Shaping a minibinder against a halobacterial FMN-binding protein

The binder covers a stretch of strands and loops, edged by helices, where aromatic side chains and prolines lie among polar and charged groups. This surface belongs to a pyridoxamine 5'-phosphate oxidase-related FMN-binding protein from Halobacteria.

Target sequence, possibly a single domain: MEIVENTLESSIDEVLARPLFCFLGTTAPTGEPRVSPLWFLWEDEYVWILGDTVGKSYTGRIEARPESAVAVVDAEPTSGRVHHVGMRGRAELVALDADRVRRLLGNYLGDDPDQWDPRFVDLDPERWSFVRFSPETVVARDQSFAPSLADE

Starting binder, a helical design of 93 residues: MEKREYSEEEFKKIYEEILQITHVAMGFDIDPNSPEFVNVTMALVMQFAQQNMVKEQYKKFLNYVLENMTEEQRKIFEESKDEMNLIAFPFIN

A model of the two together, with the target as the first chain:
């Protein structure tokens, strides 16, 4: 992947390791852009997203058009800190890996699966896939501002 | 850092700041009545709650936001739910 711009003082990896939403950009068959806010795992220089191939339309859009974008925004409204990582690349559907599913969900639900909502347990591998996004270009920016909440 | 309880006045200010952050992240020319704007805003609302609020307040804050968005934005959110991974917040229905 090519880092086109980086104005962060922290590393890009540190932003992408946090349990944030990513914003997956895909293209509908009609040519219209779509943005899907999703949980993700940054691992092995891929963005990994759980995809319900029956219930979620972005999986079908990726199969038809692999060109995609991913944005991650680490925003703290009380401090005005905004770190933005924008990526362009390609996505594909790949089979689930049980250990990777557990690492992805653990980032959001905690390390003890016995405490998770049961709907996250035993995802059907015939229905669920990973969306594996391969970044080709990366732009990382510090877009922080002084919010009214922090000092007033 | 530490999770806490937030007042309704704080809910209002946080929501207003999140709307501004959505414009910063996506550009100030984005239509606030687009599915993209609404979905990013709601994702940032959920992200803030998960990072900063005690679990007892998650539903309260999300309901505050839903009650204080415009009717057009609320309709867009309901029509766009398929684009969002809402499995983290099962109380949004």
């Amino acid at each position: 992947m090519e880092i086109v711009e980086n104005t962060l003082e922290s590393s890009i990896d540190e932003v992408l390791a946090r349990p944030l939403f990513c914003f997956l950009g895909t293209t509908a068959p009609t040519g219209e852009p779509r943005v899907s806010p999703l949980w993700f795992l940054w691992e092995d220089e891929y963005v990994w997203i759980l995809g319900d191939t029956v219930g979620k339309s972005y999986t079908g859009r990726i199969e038809a058009r692999p060109e995609s974008a991913v944005a991650v925004v680490d925003a703290e409204p009380t401090s005005g800190r905004v770190h933005h990582v924008g990526m362009r690349g390609r996505a594909e559907l790949v089979a689930l890996d049980a250990d990777r599913v557990r690492r992805l969900l653990g980032n959001y639900l905690g390390d003890d699966p016995d405490q998770w909502d049961p709907r996250f347990v035993d995802l059907d591998p015939e229905r669920w896939s990973f969306v594996r996004f391969s970044p080709e270009t990366v732009v990382a920016r510090d877009q922080s501002f002084a919010p009214s909440l922090a000092d007033e | 850092m530490e999770k806490r309880e937030y007042s309704e006045e704080e809910f209002k200010k946080i929501y207003e700041e999140i709307l501004q952050i959505t414009h910063v992240a996506m550009g100030f020319d984005i239509d606030p009545n687009s599915p993209e704007f609404v979905n990013v805003t709601m994702a940032l609302v959920m992200q803030f709650a998960q990072q900063n609020m005690v679990k007892e307040q998650y539903k309260k804050f999300l309901n505050y936001v839903l009650e204080n968005m415009t009717e057009e934005q609320r309709k867009i959110f309901e029509e766009s739910k398929d684009e969002m991974n809402l499995i983290a917040f099962p109380f949004i229905n």

All structures and binding effects described here are computed predictions, not laboratory measurements. Each variant is made from the best design so far, called the reference, and compared with it.

1. What does p.Ala43Gly do in the binder's second helix, where alanine rests against target Phe21, Phe23 and Pro37? The modelled interface improves greatly, and this variant becomes the reference. Glycine only grazes those residues, while binder Leu44 gains contact with target Val73. Removing the methyl group may let the helix settle better against the target.

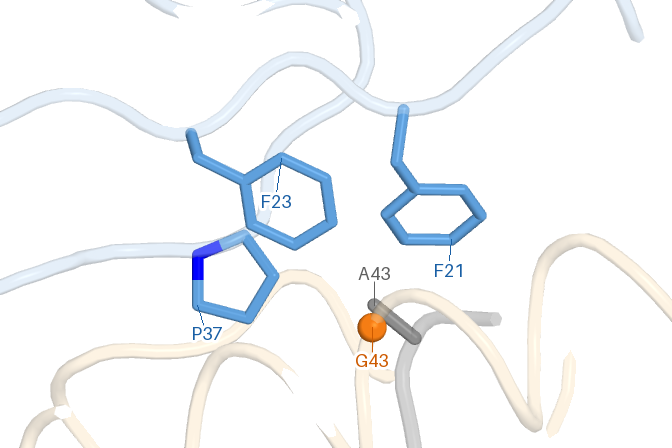
The p.Ala43Gly site, with the old residue in gray, the new in orange, and target Phe21, Phe23 and Pro37 in blue. The close-ups each come from a single predicted structure, whose polar contacts are dashed; the text goes by what most predictions agree on, which may be fewer bonds.

2. Binder Asn52 brushes target Glu76, and binder Asp82 hydrogen-bonds to target Ser57. How do p.Asn52Thr and p.Asp82Glu fare together? The predicted effect is negative, so the reference stays. Thr52 has no stable contact, and Glu82 merely skims target Gly55 and Lys56. The lost hydrogen bond may matter, though either mutation could be responsible.

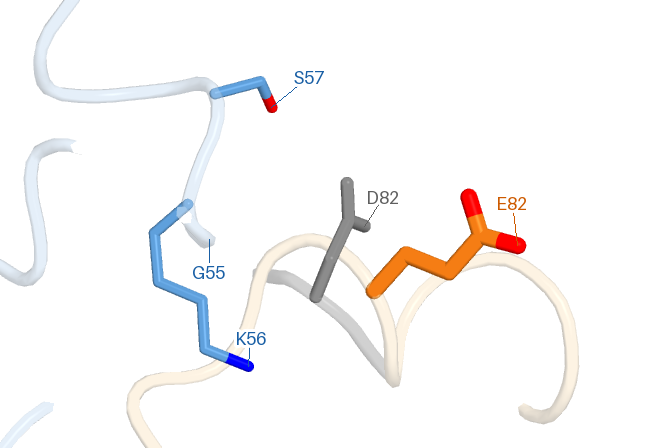
The p.Asp82Glu site with target Gly55, Lys56 and Ser57.

3. In the fourth helix, binder Glu83 hydrogen-bonds to target Ser36 and Ser57 and forms a salt bridge with target Arg61. What follows from shortening it with p.Glu83Asp? The modelled interface is about as good as before, and the reference stays. Aspartate keeps all three partners, with a backbone hydrogen bond to Ser36, so the shorter acid apparently suffices here.

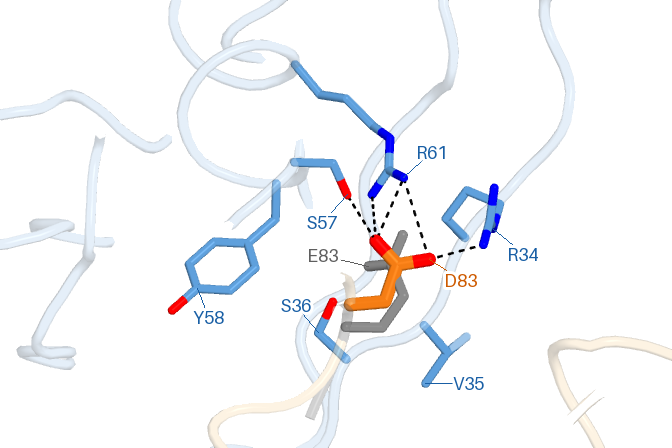
The p.Glu83Asp site with target Arg34, Ser36, Ser57 and Arg61.

4. In the first helix, binder Glu17 lies against target Pro77 and Pro147 and hydrogen-bonds to target Ser148. What happens with p.Glu17Gly? The mutation is predicted to stabilize the complex and is carried forward. Glycine makes little contact, but binder Gln20 takes over Pro147 and the Ser148 backbone, perhaps using room that the glutamate vacates.

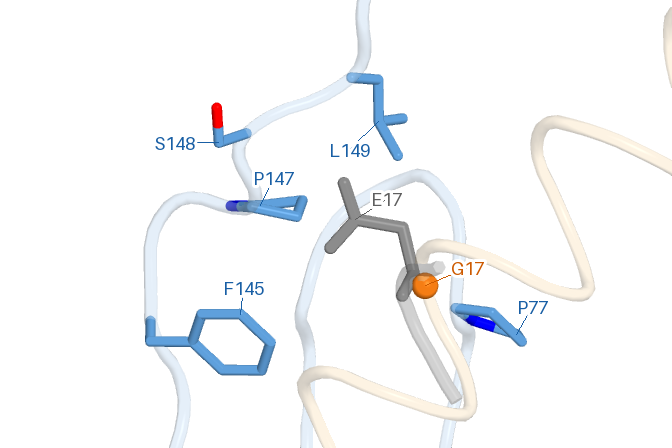
The p.Glu17Gly site with target Pro77, Phe145, Pro147 and Ser148.

5. Binder Ile18 sits against target Pro77, and binder Lys81 makes a backbone hydrogen bond to target Lys56. What comes of pairing p.Ile18Trp with p.Lys81Arg? The modelled interface deteriorates sharply, and neither is kept. Trp18 covers target Ala75 and Pro77, but Arg81 hardly reaches Lys56, and binder Asp82 and Asn85 lose backbone bonds to target Ser57 and Pro37. Either larger side chain might displace the fourth helix.

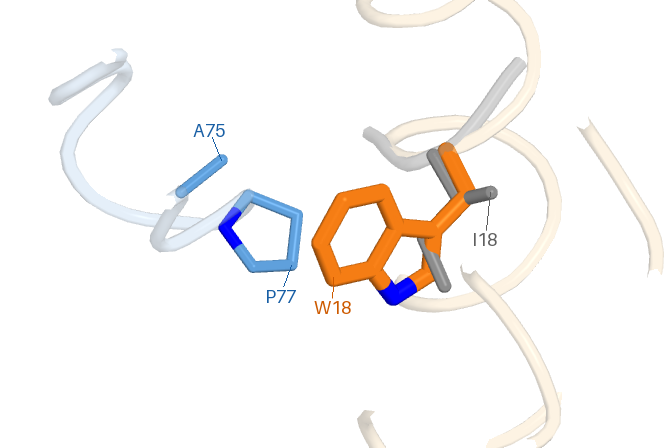
The p.Ile18Trp site with target Ala75 and Pro77.

6. Binder Asn52 now has no lasting contact, and binder Phe89 only grazes target Phe21. What do p.Asn52Tyr and p.Phe89Tyr do? Their predicted effect is positive, and both join the reference. Tyr52 rests on target Glu76 and hydrogen-bonds to target Arg81, while Tyr89 nestles among target Leu109, Asp117, Arg119 and Phe120. A ring with a hydroxyl plausibly suits these partly polar patches, though their separate contributions are unknown. Binder Gln20 loses its recently gained contacts.

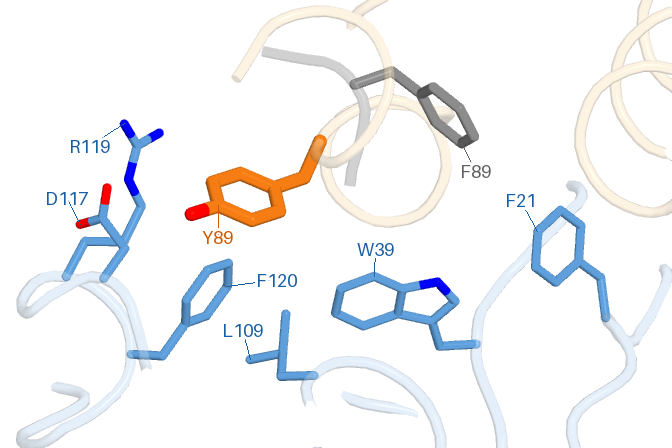
The p.Phe89Tyr site with target Phe21, Leu109, Asp117, Arg119 and Phe120.

7. How does p.Ile87Phe fare where the binder's isoleucine meets target Phe21, Pro37, Leu38 and Trp39? It is predicted to destabilize the complex and is dropped. Of those four partners, phenylalanine retains only Trp39, and binder Tyr89 loses target Leu109. The flat ring probably fits this hydrophobic patch less well than the branched chain.

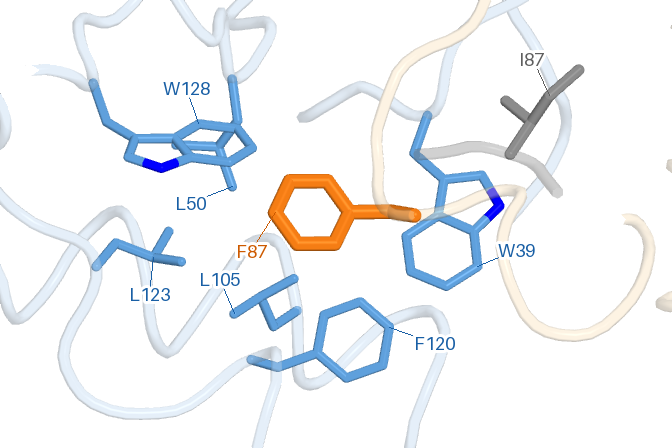
The p.Ile87Phe site, with the old binder overlaid on the new pose, near target Trp39, Leu50 and Phe120.

8. Binder Asn85 has no persistent target partner in the current reference. Does p.Asn85Gly matter? The predicted effect is roughly neutral, and the reference stands. Glycine lightly touches target Pro37, Leu38, Lys56 and Tyr58, and nearby binder residues add contacts, suggesting that the asparagine side chain contributes little at this stage.

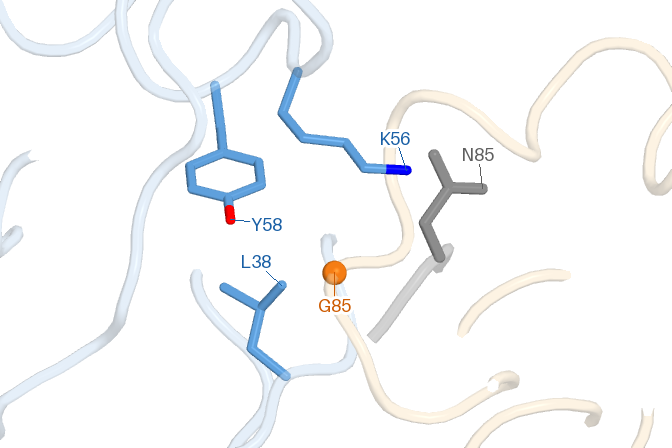
The p.Asn85Gly site, with the old binder overlaid on the new pose, near target Leu38, Lys56 and Tyr58.

9. Binder Gln50 leans on target Phe21 from the second helix. What does p.Gln50Ser change? The modelled interface deteriorates, so glutamine stays. Serine makes no stable target contact and is probably too short to reach the aromatic ring.

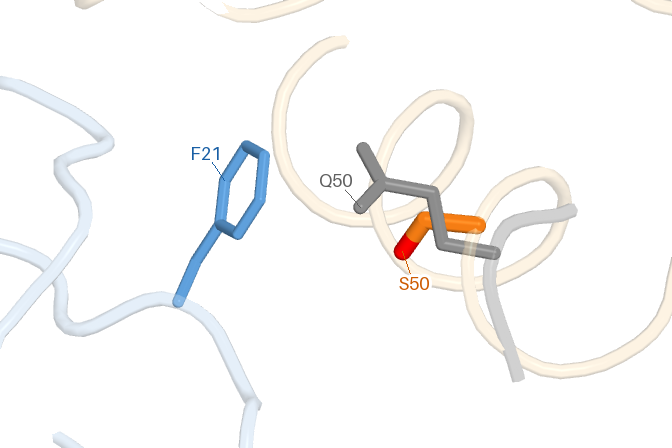
The p.Gln50Ser site with target Phe21.

10. Binder Ala25 lacks a regular partner, and binder Pro90 just brushes target Trp39. What results from p.Ala25Val with p.Pro90Glu? Predicted stability is essentially unchanged, and neither is adopted. Val25 meets target Val73 and His84, and Glu90 forms a salt bridge and a backbone hydrogen bond with target Arg119. Losses elsewhere, including the bond from binder Tyr52 to target Arg81, may offset these gains.

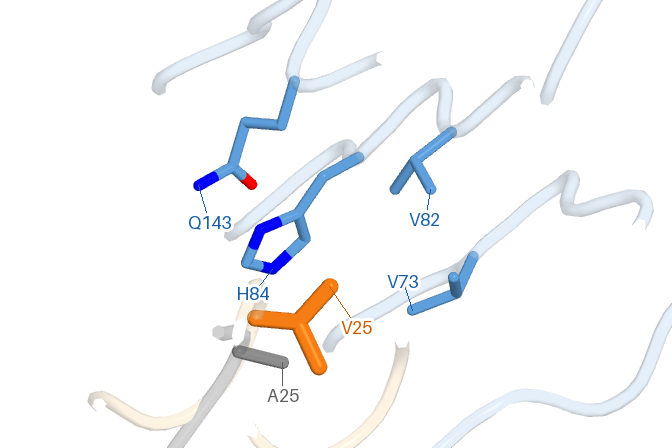
The p.Ala25Val site with target Val73, Val82, His84 and Gln143.

11. What if p.Gln50Tyr puts a ring where the binder's glutamine meets target Phe21? The predicted effect is strongly negative, and the reference holds. Tyrosine touches both Phe21 and target Trp39, so the contacts do not explain the result. Taken with the serine variant, it suggests a preference for a flexible side chain of intermediate size.

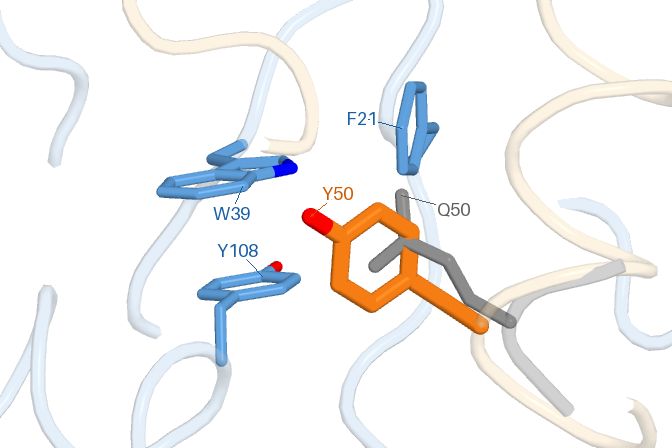
The p.Gln50Tyr site with target Phe21, Trp39 and Tyr108.

12. Binder Glu83 now forms salt bridges with target Arg34 and Arg61 and hydrogen-bonds to target Ser36. How does p.Glu83Asp fare in this setting? Here it is predicted to destabilize the complex, and glutamate remains. Aspartate keeps those partners and adds target Ser57, but binder Gln50, Leu86 and Ile87 lose their respective packing against target Phe21, Trp39 and Pro37. The shorter acid may require a shift that this reference tolerates less well than the earlier one.

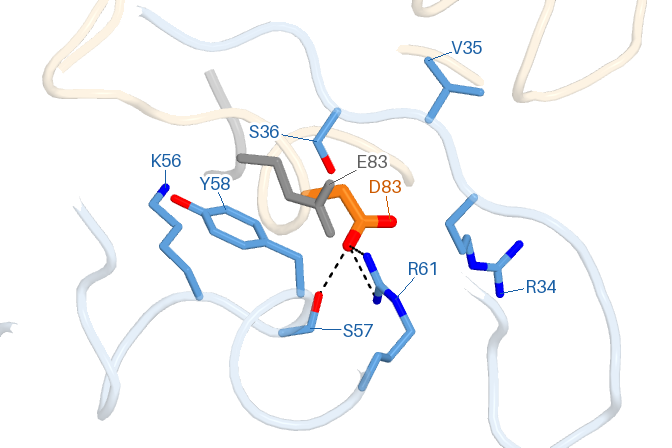
The p.Glu83Asp site with target Arg34, Ser36, Lys56, Ser57 and Arg61.

13. Binder Gly43 lies in faint contact with target Phe21, Phe23 and Pro37. What is the effect of p.Gly43Thr? The modelled interface deteriorates greatly, so glycine stays. Threonine presses against all three, while binder Ile18 and Ile21 lose target Pro77 and binder Glu36 loses target Val35. As with alanine, a side chain here seems to prop the binder away from its best fit.

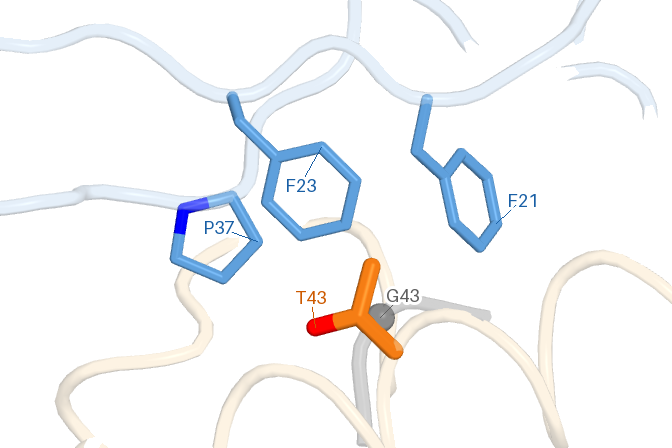
The p.Gly43Thr site with target Phe21, Phe23 and Pro37.

14. Binder Gln47 lies against target Leu20 and Phe21 and hydrogen-bonds to the target backbone at Phe21 and Val73. What does p.Gln47Asp bring? Its predicted effect is negative, and it is set aside. Aspartate retains these contacts except the bond to Val73. Being shorter and lacking an amide donor, it probably cannot bridge both backbone sites.

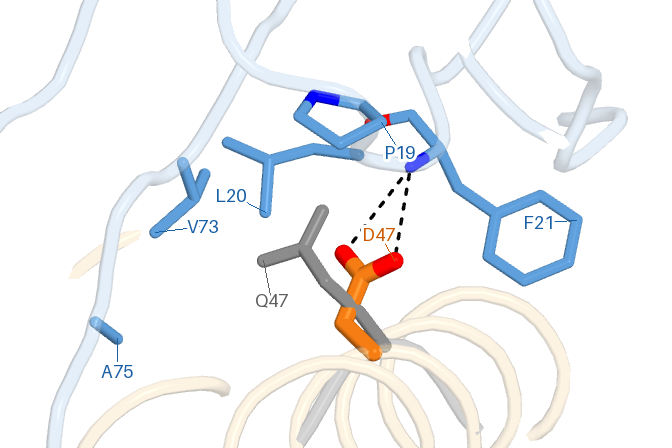
The p.Gln47Asp site with target Leu20, Phe21 and Val73.

15. Does swapping isomers with p.Ile87Leu matter where the binder meets target Phe21, Pro37, Leu38 and Trp39? The swap is predicted to destabilize the complex, and isoleucine remains. Leucine keeps the same partners, but binder Tyr89 loses target Leu109, as it does in the phenylalanine variant. Isoleucine's particular shape may help position this end of the helix.

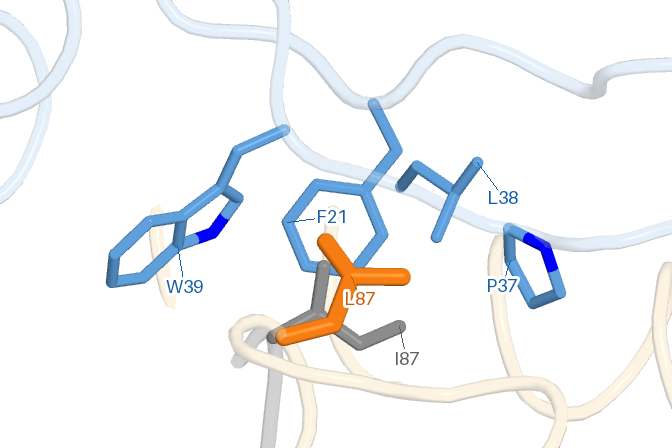
The p.Ile87Leu site with target Phe21, Pro37, Leu38 and Trp39.

The best design overall is variant 6, carrying p.Glu17Gly, p.Ala43Gly, p.Asn52Tyr and p.Phe89Tyr. Its interface is modelled with confidence and is predicted to be far better than that of the starting design.

Its sequence: MEKREYSEEEFKKIYEGILQITHVAMGFDIDPNSPEFVNVTMGLVMQFAQQYMVKEQYKKFLNYVLENMTEEQRKIFEESKDEMNLIAYPFIN

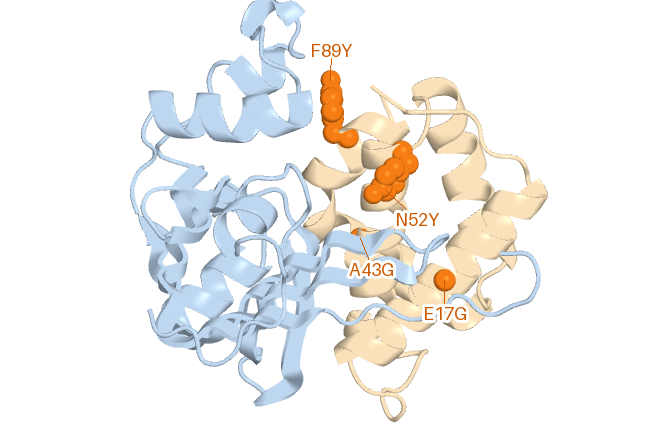
The final complex, with the target in pale blue, the binder in pale orange, and side chains that differ from the start as orange spheres.

The predictions favor a second helix that lies close against target Phe21, Phe23 and Pro37. On the binder, that means glycine at 43, hydrophobic Val40 and Leu44 around it, glutamine at 47 to bond with the target backbone, and glutamine at 50 to reach target Phe21. In the first helix, glycine is preferred to glutamate at 17, while binder Ile18 and Ile21 cover target Pro77.

In the fourth helix, the predictions favor glutamate at 83 facing target Arg34 and Arg61, and isoleucine at 87 on the hydrophobic patch around target Trp39. Tyrosines at binder positions 52 and 89 are favored as a pair. The models argue against adding a side chain at 43, shortening 47 or 83, placing serine or tyrosine at 50, and reshaping 87. They also disfavor Thr52 with Glu82, and Trp18 with Arg81. Extra contact at one position appears to be worth little when it unsettles the rest of the interface.